# Antibody Fv mutants against a Hymenobacter helix-turn-helix domain-containing protein

Target sequence: MPEIASEISKQRLRLGLTQQETADLSNVSVRLLRELEAGRANPGLRQLKKIADTLNLTLLLVPKTDEATGS

Starting Fv, with heavy chain (HC) and light chain (LC) each numbered sequentially: VH: QVQLQQSGGGSVKPGGSLKLSCSASGFTDTNDMSSWVRQTPEKRLEWVASMFKETLQRYPDTVKGRFTISRDTVKNIVYLQMSSLRSEDTAMYYCVRAFDFNTYWGQGTTVTVSS VL: DVLLTQTPLSLPVSLGEQASISCRSSQSLDEGDDDYFLEWYLQKPGQSPKLLIYKVSNRASGVPDRFSGSGSGTDFTLKISRVEAEDLGIYYCFQKVDYTRTFGGGTKLEIK

Co-folded model of the target and the binder:
């Protein structure tokens, strides 16, 4: 998911962490994190939440905005 | 406005100990990477400690076992406990915080280790 | 361990001229997909170091666009397109890969 990959990479850089440090803190492999940030991984939700928690990110489900659909 | 104010430092004999402090203000988040970097009299910069939250602490081999980074998250203070000090530890010590795609540096604190 | 070698050690330039500083690492900093931390710092006389460039080529907030960074693998360059008097000081490259963090030896920028 390119949007998630981008947000994870940006937040990691903002916090001053390397991928190895982030992976260790999240208890995931550094390979998983590298592939995720490259947009090539499809991690399980549990793994994604571990990474997000390390990076002070909250995962949210947001209803789509109800735009004009025709009357 | 983000500011880092350092205190501690001074002169000690070899084998002595010192504790440096770095107080932060203007940060809205205390969960960023904190580091200590020293500058030798020859103007070389050396990383000597980093921490992130309570679970990551890293040191180069040159100071591992002698230096300890820690923090008080309530007061937003980062510390460097230095022990078994050697003459080669003589330097200007800077605290450094990574924040919002930048790094912020304290004003520096001089540590001199000599007989 | 990663060793960073900067050249030149001292760089005298005239105001308004271009300056170019090289940083070479003993090992490739490429972790694949261009995700490596190579930073440039400026320490002006009597001041703490300040970040200029992060992740090879991104300018930190408040850094003028006359500063640009480039490079890959083992070879990295900082360029100043038009040197101004406020640019005097010592420039350091810095890497953080995995758990290691090292600085280059520094390049002193001097106005002729």
């Amino acid at each position: 998911m390119p949007e998630i990959a981008s947000e994870i990479s940006k937040q990691r850089l903002r916090l001053g962490l390397t991928q190895q440090e982030t992976a260790d803190l999240s208890n995931v492999s550094v390979r998983l994190l590298r592939e995720l940030e490259a947009g090539r991984a499809n991690p399980g939700l549990r793994q994604l939440k571990k990474i997000a928690d390390t990076l002070n990110l909250t995962l949210l489900l947001v209803p789509k905005t109800d735009e004009a659909t025709g009357s | 406005q983000v500011q880092l104010q350092q205190s501690g430092g001074g002169s000690v004999k070899p084998g002595g100990s010192l504790k440096l402090s770095c107080s932060a203000s203007g940060f809205t988040d205390t969960n960023d990477m904190s580091s200590w970097v020293r500058q030798t009299p020859e103007k070389r910069l050396e990383w000597v400690a980093s921490m992130f939250k309570e679970t990551l602490q890293r040191y180069p081999d040159t100071v591992k076992g002698r230096f300890t980074i820690s923090r008080d998250t309530v007061k937003n203070i980062v510390y460097l406990q230095m022990s078994s000090l050697r003459s080669e530890d003589t330097a200007m010590y800077y605290c450094v915080r990574a924040f919002d795609f930048n790094t912020y540096w304290g004003q520096g604190t001089t540590v001199t280790v000599s007989s | 361990d990663v060793l960073l070698t900067q050249t030149p050690l001292s760089l005298p330039v005239s105001l308004g001229e271009q300056a170019s500083i090289s940083c070479r690492s003993s090992q490739s900093l490429d972790e694949g997909d261009d995700d490596y931390f190579l930073e440039w710092y400026l320490q002006k006389p009597g001041q703490s170091p300040k970040l200029l460039i992060y992740k090879v080529s991104n300018r930190a907030s408040g850094v003028p666009d006359r500063f640009s960074g480039s490079g890959s693998g083992t070879d990295f360059t900082l360029k100043i397109s038009r040197v101004e008097a406020e640019d005097l000081g010592i420039y350091y490259c810095f890497q953080k890969v995995d758990y290691t963090r090292t600085f280059g030896g520094g390049t002193k920028l001097e106005i002729k």

All structures and outcomes here were computed, and none was measured in an experiment.

## HC N31R, F99I and D100Q

HC Asn31 made a backbone hydrogen bond to target Asn56, HC Phe99 grazed target Arg14, and HC Asp100 formed a salt bridge with that arginine. With all three swapped, the mutant came out behind the starting design in the prediction. It could not be placed reliably on the target, so no single swap could be blamed.

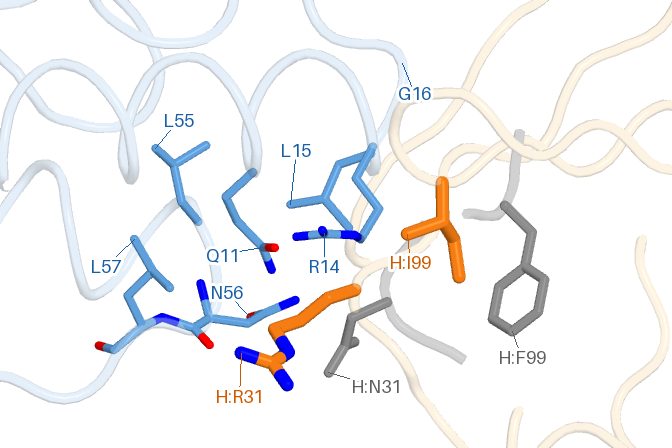
HC N31R and F99I laid onto the earlier pose near target Arg14, Leu15 and Asn56, with old side chains gray, new ones orange and target residues blue. Here and below, any dashes link polar atoms that lie close in one sampled model; a bond that most other predictions lack is treated as absent in the text.

## HC F101W

HC Phe101, in CDR-H3, lay against target Lys10, Leu13 and Arg14. Tryptophan alone put the mutant behind in the prediction, and its pose was uncertain. Leucine and the aliphatic stems of lysine and arginine can cradle a phenyl ring, but the larger indole may not have fitted.

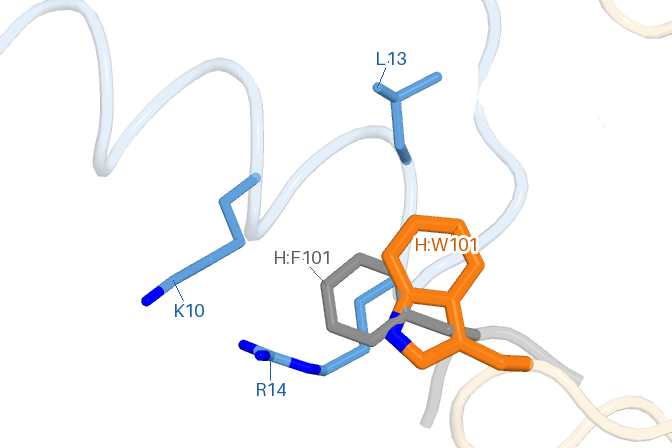
HC F101W with target Lys10, Leu13 and Arg14.

## HC F101S with LC E31D and D35I

The HC Phe101 swap came with two in CDR-L1. There, LC Glu31 paired with target Arg34, while LC Asp35 paired with target Arg12, hydrogen-bonded to target Gln19 and sat near the like-charged target Glu37. The prediction placed this mutant behind, with no dependable pose. Removing a ring and a charge while shortening another acid probably gave up too much at once.

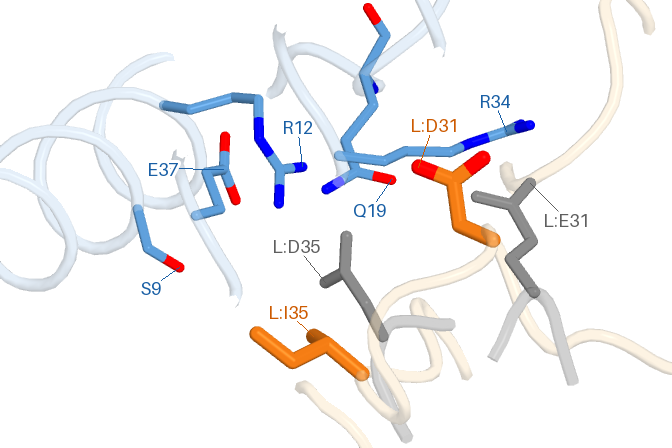
LC E31D and D35I laid onto the earlier pose near target Arg12, Gln19, Arg34 and Glu37.

## HC T55R and LC F37W

HC Thr55 only brushed target Leu25, and LC Phe37 rested on target Leu13, Leu17 and Thr18. The mutant came out about level in the prediction and was not kept. HC Arg55 lay along target Leu25 and hydrogen-bonded to its backbone, and LC Trp37 added target Gly16 to the old ring's contacts. Why these additions brought no gain was unclear.

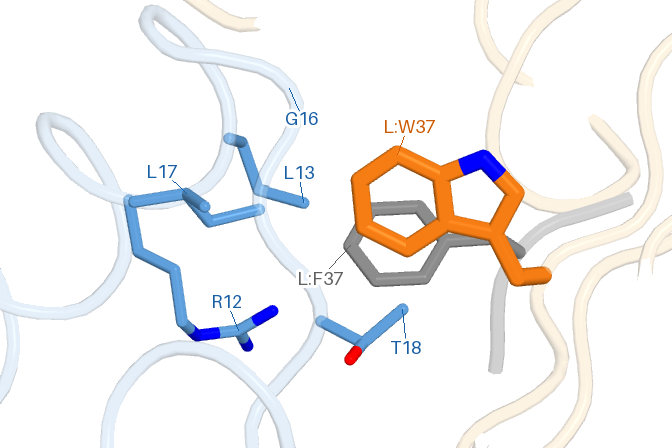
LC F37W with target Leu13, Gly16, Leu17 and Thr18.

## HC A98N and LC D33Y

HC Ala98 had faint contact with target Arg14, Leu15 and Gly16, and LC Asp33 formed a salt bridge with target Arg40. This pair came out ahead in the prediction and became the running best. HC Asn98 settled against target Gly16, while LC Tyr33 lay on target Arg34 and hydrogen-bonded to target Glu35. A tyrosine offers both a flat face and a hydroxyl, which may suit this mix of charges, though either swap could have supplied the gain.

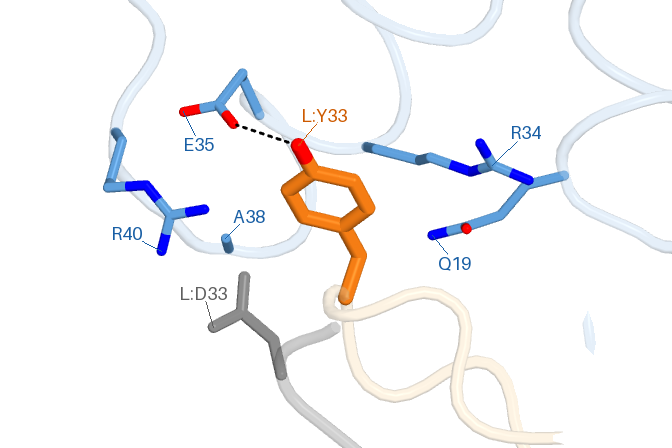
LC D33Y with target Arg34, Glu35, Ala38 and Arg40.

## HC F52I and D100S

HC Phe52, in CDR-H2, covered a hydrophobic patch of target Leu15, Leu17 and Leu25, and HC Asp100 paired with target Arg14. Swapping both left the mutant far behind the running best in the prediction, without a trustworthy pose. Isoleucine may have been too small to span the leucines, but the acid was removed at the same time.

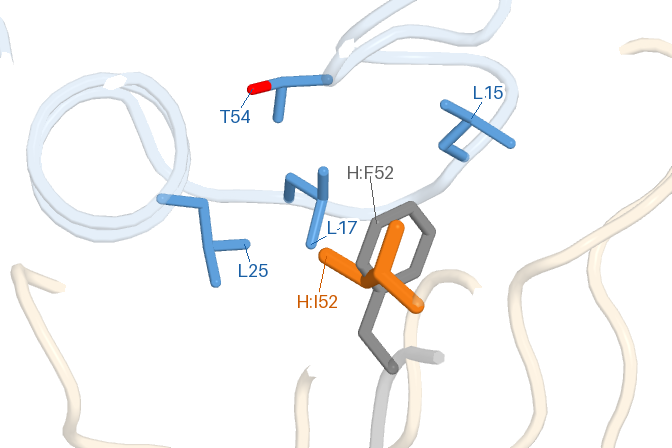
HC F52I with target Leu15, Leu17, Leu25 and Thr54.

## HC F52L, T55Q and D100Y

These swaps replaced the HC ring on the leucine patch, the threonine skimming target Leu25 and the acid facing target Arg14. Again the mutant fell far behind in the prediction, and its placement was unresolved. Leucine appeared no better a substitute for HC Phe52 than isoleucine, although both mutants also lacked HC Asp100.

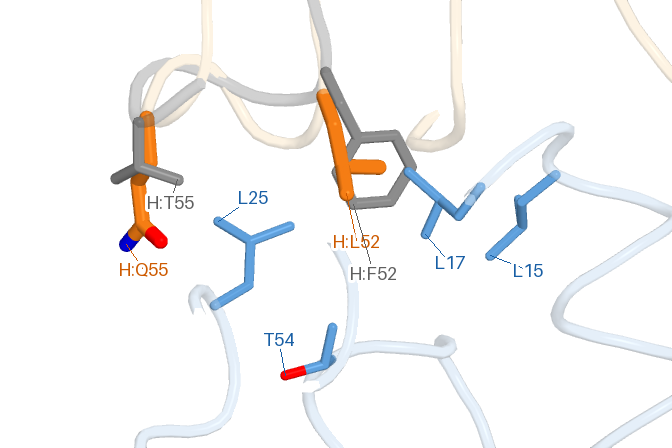
HC F52L and T55Q with target Leu15, Leu17, Leu25 and Thr54.

## HC F52V and L56D with LC Y33L

Beside HC Phe52 on the leucine patch, HC Leu56 touched target Glu21 and Leu25. LC Tyr33 engaged target Arg34 and Glu35. In the prediction, the triple mutant came out behind.

HC Val52 no longer reached target Leu15, HC Asp56 kept only target Leu25, and LC Leu33 touched just target Ala38. HC Lys53 also lost its hydrogen bonds to target Thr54 and Asn56. Thinner hydrophobic cover and an acid placed near target Glu21 were both plausible costs.

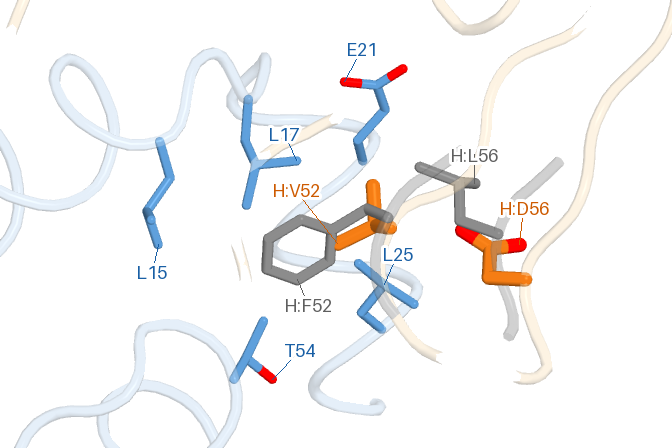
HC F52V and L56D with target Leu15, Leu17, Glu21 and Leu25.

## HC D32Y, T55E and R58L

HC Asp32 and Thr55 had only glancing contact with target Leu15 and Leu25, respectively, and HC Arg58 had no steady partner. The mutant moved ahead in the prediction, and all three swaps joined the running best. HC Tyr32 lay against target Arg14 and Leu15, whereas HC Glu55 and Leu58 merely grazed target Leu25 and Glu21. A ring would suit the leucine better than an acid, making the tyrosine a likely but unproven contributor.

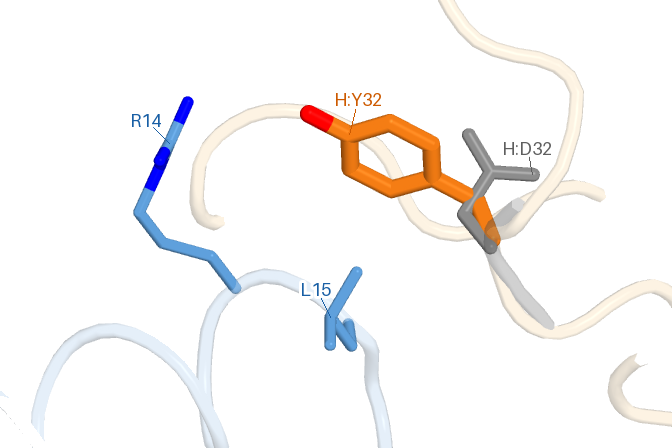
HC D32Y with target Arg14 and Leu15.

## HC K53R and L56R with LC D98Q

HC Lys53 hydrogen-bonded to target Asn56 and the backbone of target Asp53 and Thr54. HC Leu56 rested on target Glu21 and Leu25, and LC Asp98 touched target Gln20 and made a backbone hydrogen bond to target Thr18. The prediction put this mutant far behind.

HC Arg53 kept the backbone bonds but not the one to target Asn56, and LC Gln98 lost the bond to target Thr18. HC Tyr32 also left its partners, and HC Asn31 lost its backbone bond. HC Arg56 gained a salt bridge with target Asp24, which apparently could not offset these losses.

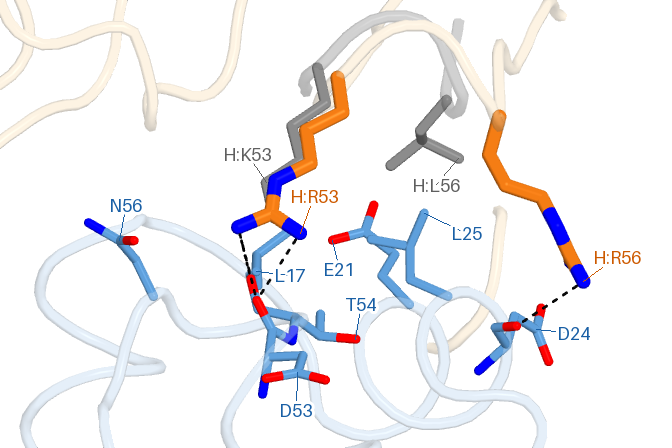
HC K53R and L56R with target Asp24, Leu25, Asp53, Thr54 and Asn56.

## LC F37Q

In the running best, LC Phe37 leaned on target Leu13. Glutamine came out ahead in the prediction and was carried forward. Its amide hydrogen-bonded to the backbone of target Leu17, and LC Arg101 gained a bond to the backbone of target Gly16, though LC Lys96 lost its own and a few other contacts lapsed. Since this swap stood alone, the gain belonged to it. The target loop's exposed backbone probably favored a slim polar partner over a ring.

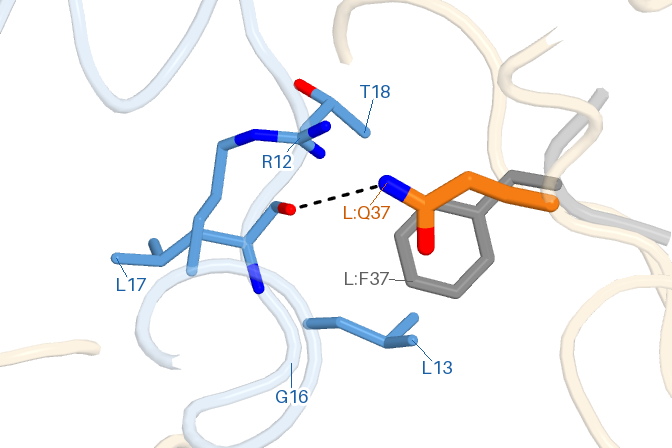
LC F37Q with target Leu13, Gly16, Leu17 and Thr18.

## HC K53R and D100G with LC D98G

HC Lys53 bonded to target Thr54 and Asn56, and HC Asp100 paired with target Arg14. LC Asp98 contacted target Thr18, Gln20 and Arg34. The mutant drew about level in the prediction and was not adopted. HC Arg53 and Gly100 made only faint contact, while LC Gly98 retained just the backbone bond to target Thr18. Two salt bridges vanished without a net cost, so either they mattered little or one swap compensated for the others.

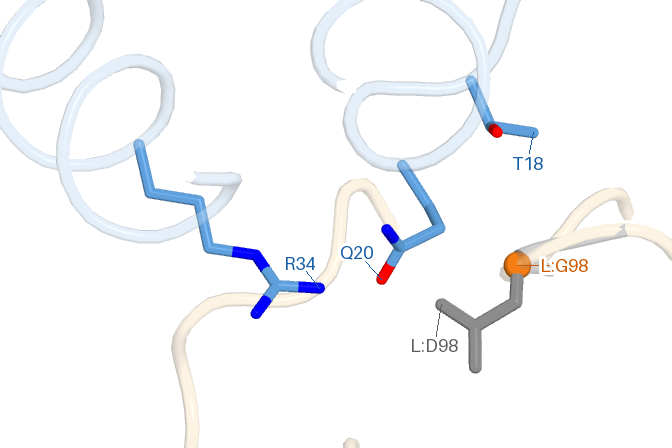
LC D98G with target Thr18, Gln20 and Arg34.

## HC D100M and LC E31R

HC Asp100 held its salt bridge with target Arg14, while LC Glu31 now only skimmed target Arg34. This mutant came out behind in the prediction. HC Met100 hardly reached target Arg14, LC Arg31 pressed against target Arg34, and LC Lys55 slipped off target Leu13. Repulsion between the two adjacent arginines may have added to the loss of the bridge.

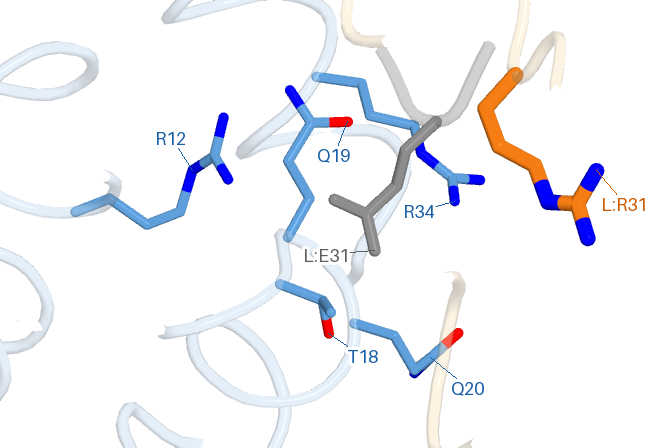
LC E31R with target Arg12, Gln19 and Arg34.

## HC D100S with LC E31Q and Q37Y

These swaps removed the acids near target Arg14 and Arg34, along with the LC Gln37 amide bonded to the target Leu17 backbone. The result trailed the running best in the prediction.

HC Ser100 and LC Gln31 scarcely met their arginines. LC Tyr37 found hydrogen bonds to target Arg12 and the target Gln19 backbone, but HC Met33 lost target Leu17 and LC Asp98 lost its bond to target Thr18. The ring may have displaced the loop, though the missing charges could also explain the drop.

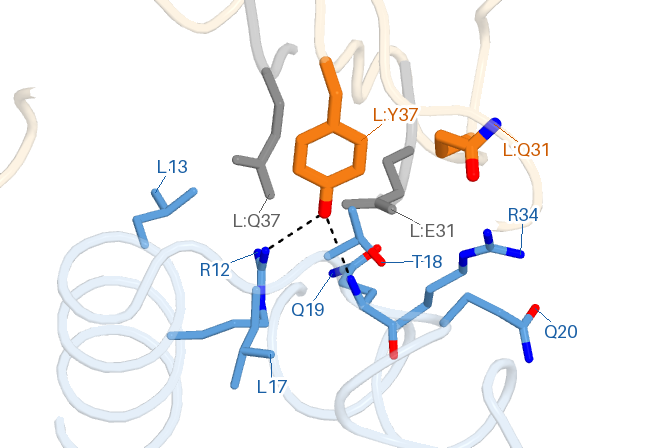
LC Q37Y and E31Q with target Arg12, Leu17, Thr18, Gln19 and Arg34.

## HC Q57P with LC D30E and D98G

Neither HC Gln57 nor LC Asp30 had a steady target contact. LC Asp98 made a backbone bond to target Thr18, touched target Gln20 and paired with target Arg34. Together the swaps came out ahead in the prediction, giving a new running best.

HC Pro57 and LC Glu30 stayed clear of the target, and LC Gly98 kept only the backbone bond. HC Asn31 regained its backbone bond to target Asn56, and HC Phe52 and Glu55 settled on target Thr54 and Leu25, while HC Met33 lost target Leu15 and Gly16. The swapped residues' own contacts did not explain the gain, which may have come from altered loop shape.

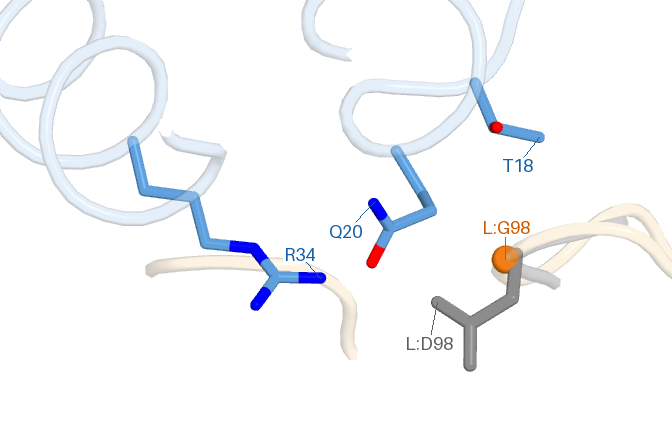
LC D98G with target Thr18, Gln20 and Arg34.

## LC K96R

LC Lys96, in CDR-L3, brushed target Gly16 and Thr18. With arginine, the mutant came out neither ahead nor behind in the prediction, and lysine stayed. LC Arg96 lay closer on both residues and hydrogen-bonded to the target Gly16 backbone. That bond may have been worth little more than the water contacts it replaced.

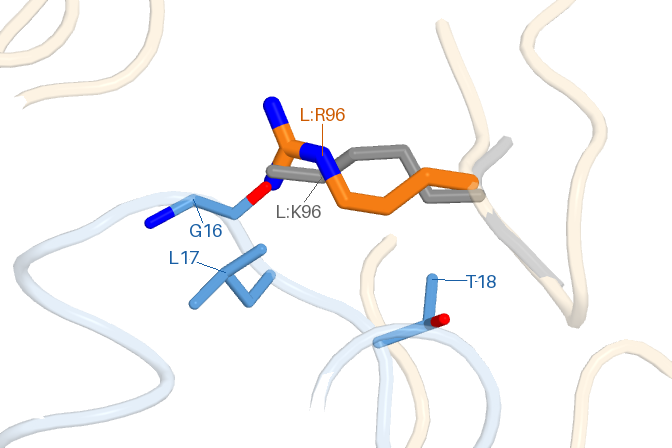
LC K96R with target Gly16, Leu17 and Thr18.

## HC D100E and LC V97Y

HC Asp100 paired with target Arg14, and LC Val97 lightly touched target Thr18. The prediction left this mutant roughly even, so neither swap was kept. HC Glu100 preserved the salt bridge and LC Tyr97 remained peripheral. HC Tyr32 gained contact with target Arg14 and Leu15, but HC Asn31 and Leu56 each lost one. Either acid seemed able to reach the flexible arginine.

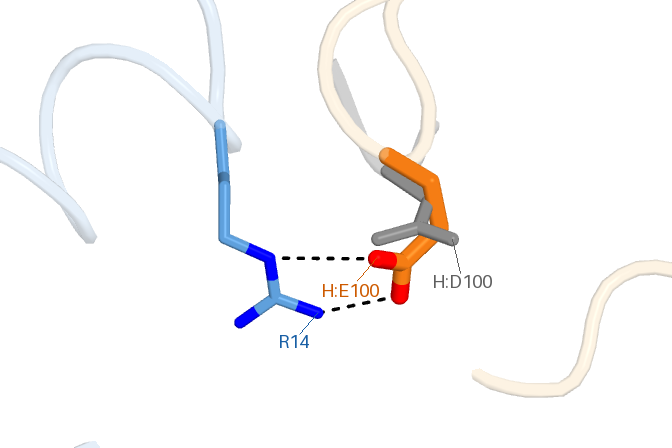
HC D100E with target Arg14.

## HC F101L with LC E31D and Y33E

HC Phe101 rested on target Lys10, Leu13 and Arg14. LC Glu31 now paired with target Arg34 and bonded to the backbone of target Gln19 and Gln20, while LC Tyr33 spread across target Arg34, Glu35, Ala38 and Arg40. The mutant came out behind in the prediction.

HC Leu101 lost target Lys10, the shorter LC Asp31 switched its salt bridge to target Arg12, and LC Glu33 made only a bridge to target Arg40. One ion pair was probably a poor trade for the tyrosine's broad contact, though all three swaps shrank side chains.

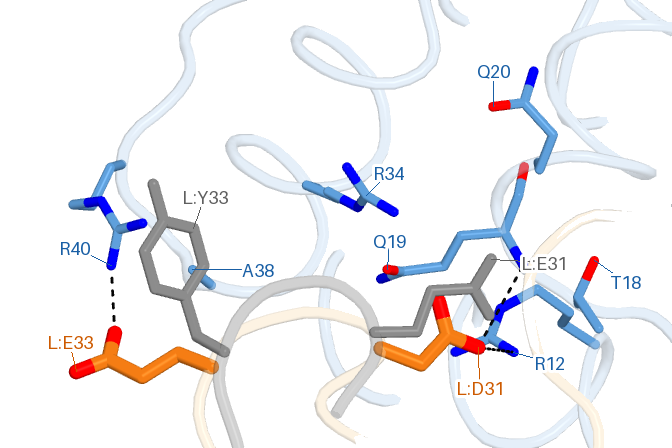
LC E31D and Y33E with target Arg12, Gln19, Arg34 and Arg40.

## The final design

The best design overall carried HC D32Y, T55E, Q57P, R58L and A98N with LC D30E, D33Y, F37Q and D98G. It came out far ahead of the start in the prediction, with a confidently modelled interface.

Final sequence: VH: QVQLQQSGGGSVKPGGSLKLSCSASGFTDTNYMSSWVRQTPEKRLEWVASMFKEELPLYPDTVKGRFTISRDTVKNIVYLQMSSLRSEDTAMYYCVRNFDFNTYWGQGTTVTVSS VL: DVLLTQTPLSLPVSLGEQASISCRSSQSLEEGYDDYQLEWYLQKPGQSPKLLIYKVSNRASGVPDRFSGSGSGTDFTLKISRVEAEDLGIYYCFQKVGYTRTFGGGTKLEIK

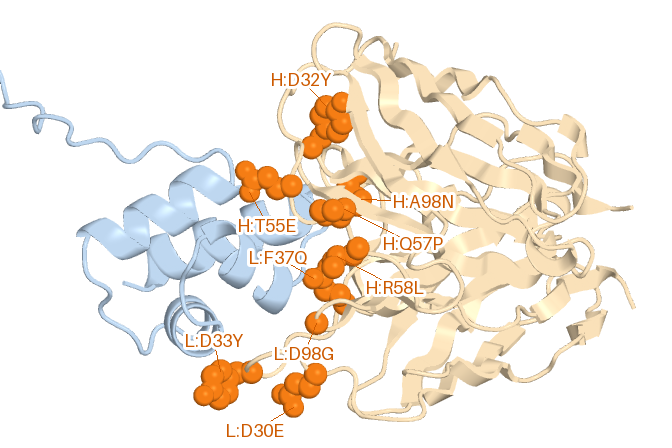
The whole final complex, with the target pale blue, the binder pale orange and side chains that differ from the start as orange spheres.

## What the predictions favored against this target

The predictions favored phenylalanine at HC 52, over target Leu15, Leu17 and Leu25, and at HC 101, against target Lys10, Leu13 and Arg14. Every mutant that replaced either fell behind, though only F101W was tried alone. Nearby, HC Leu56 extended the hydrophobic cover, and HC Asn31 and Lys53 hydrogen-bonded around target Asp53 to Asn56.

Along target Gly16 to Gln20, the preference was for backbone hydrogen bonds. Glutamine at LC 37 was the only gain traced to a single swap, and glycine sufficed at LC 98. Tyrosine suited LC 33, across target Arg34 to Arg40, and LC Tyr99 bonded to target Gln20 and Asp24.

Complementary charges completed the interface: LC Glu31, LC Asp35 and HC Asp100 faced target Arg34, Arg12 and Arg14, and LC Arg101 faced target Glu21. HC 100 tolerated glutamate, and even glycine in one combination, so its bridge looked less essential than the rings. The predictions argued against resizing the two phenylalanines, placing a positive charge at LC 31, or putting a charged residue at HC 56 or LC 33, although those charge swaps were only tried alongside others.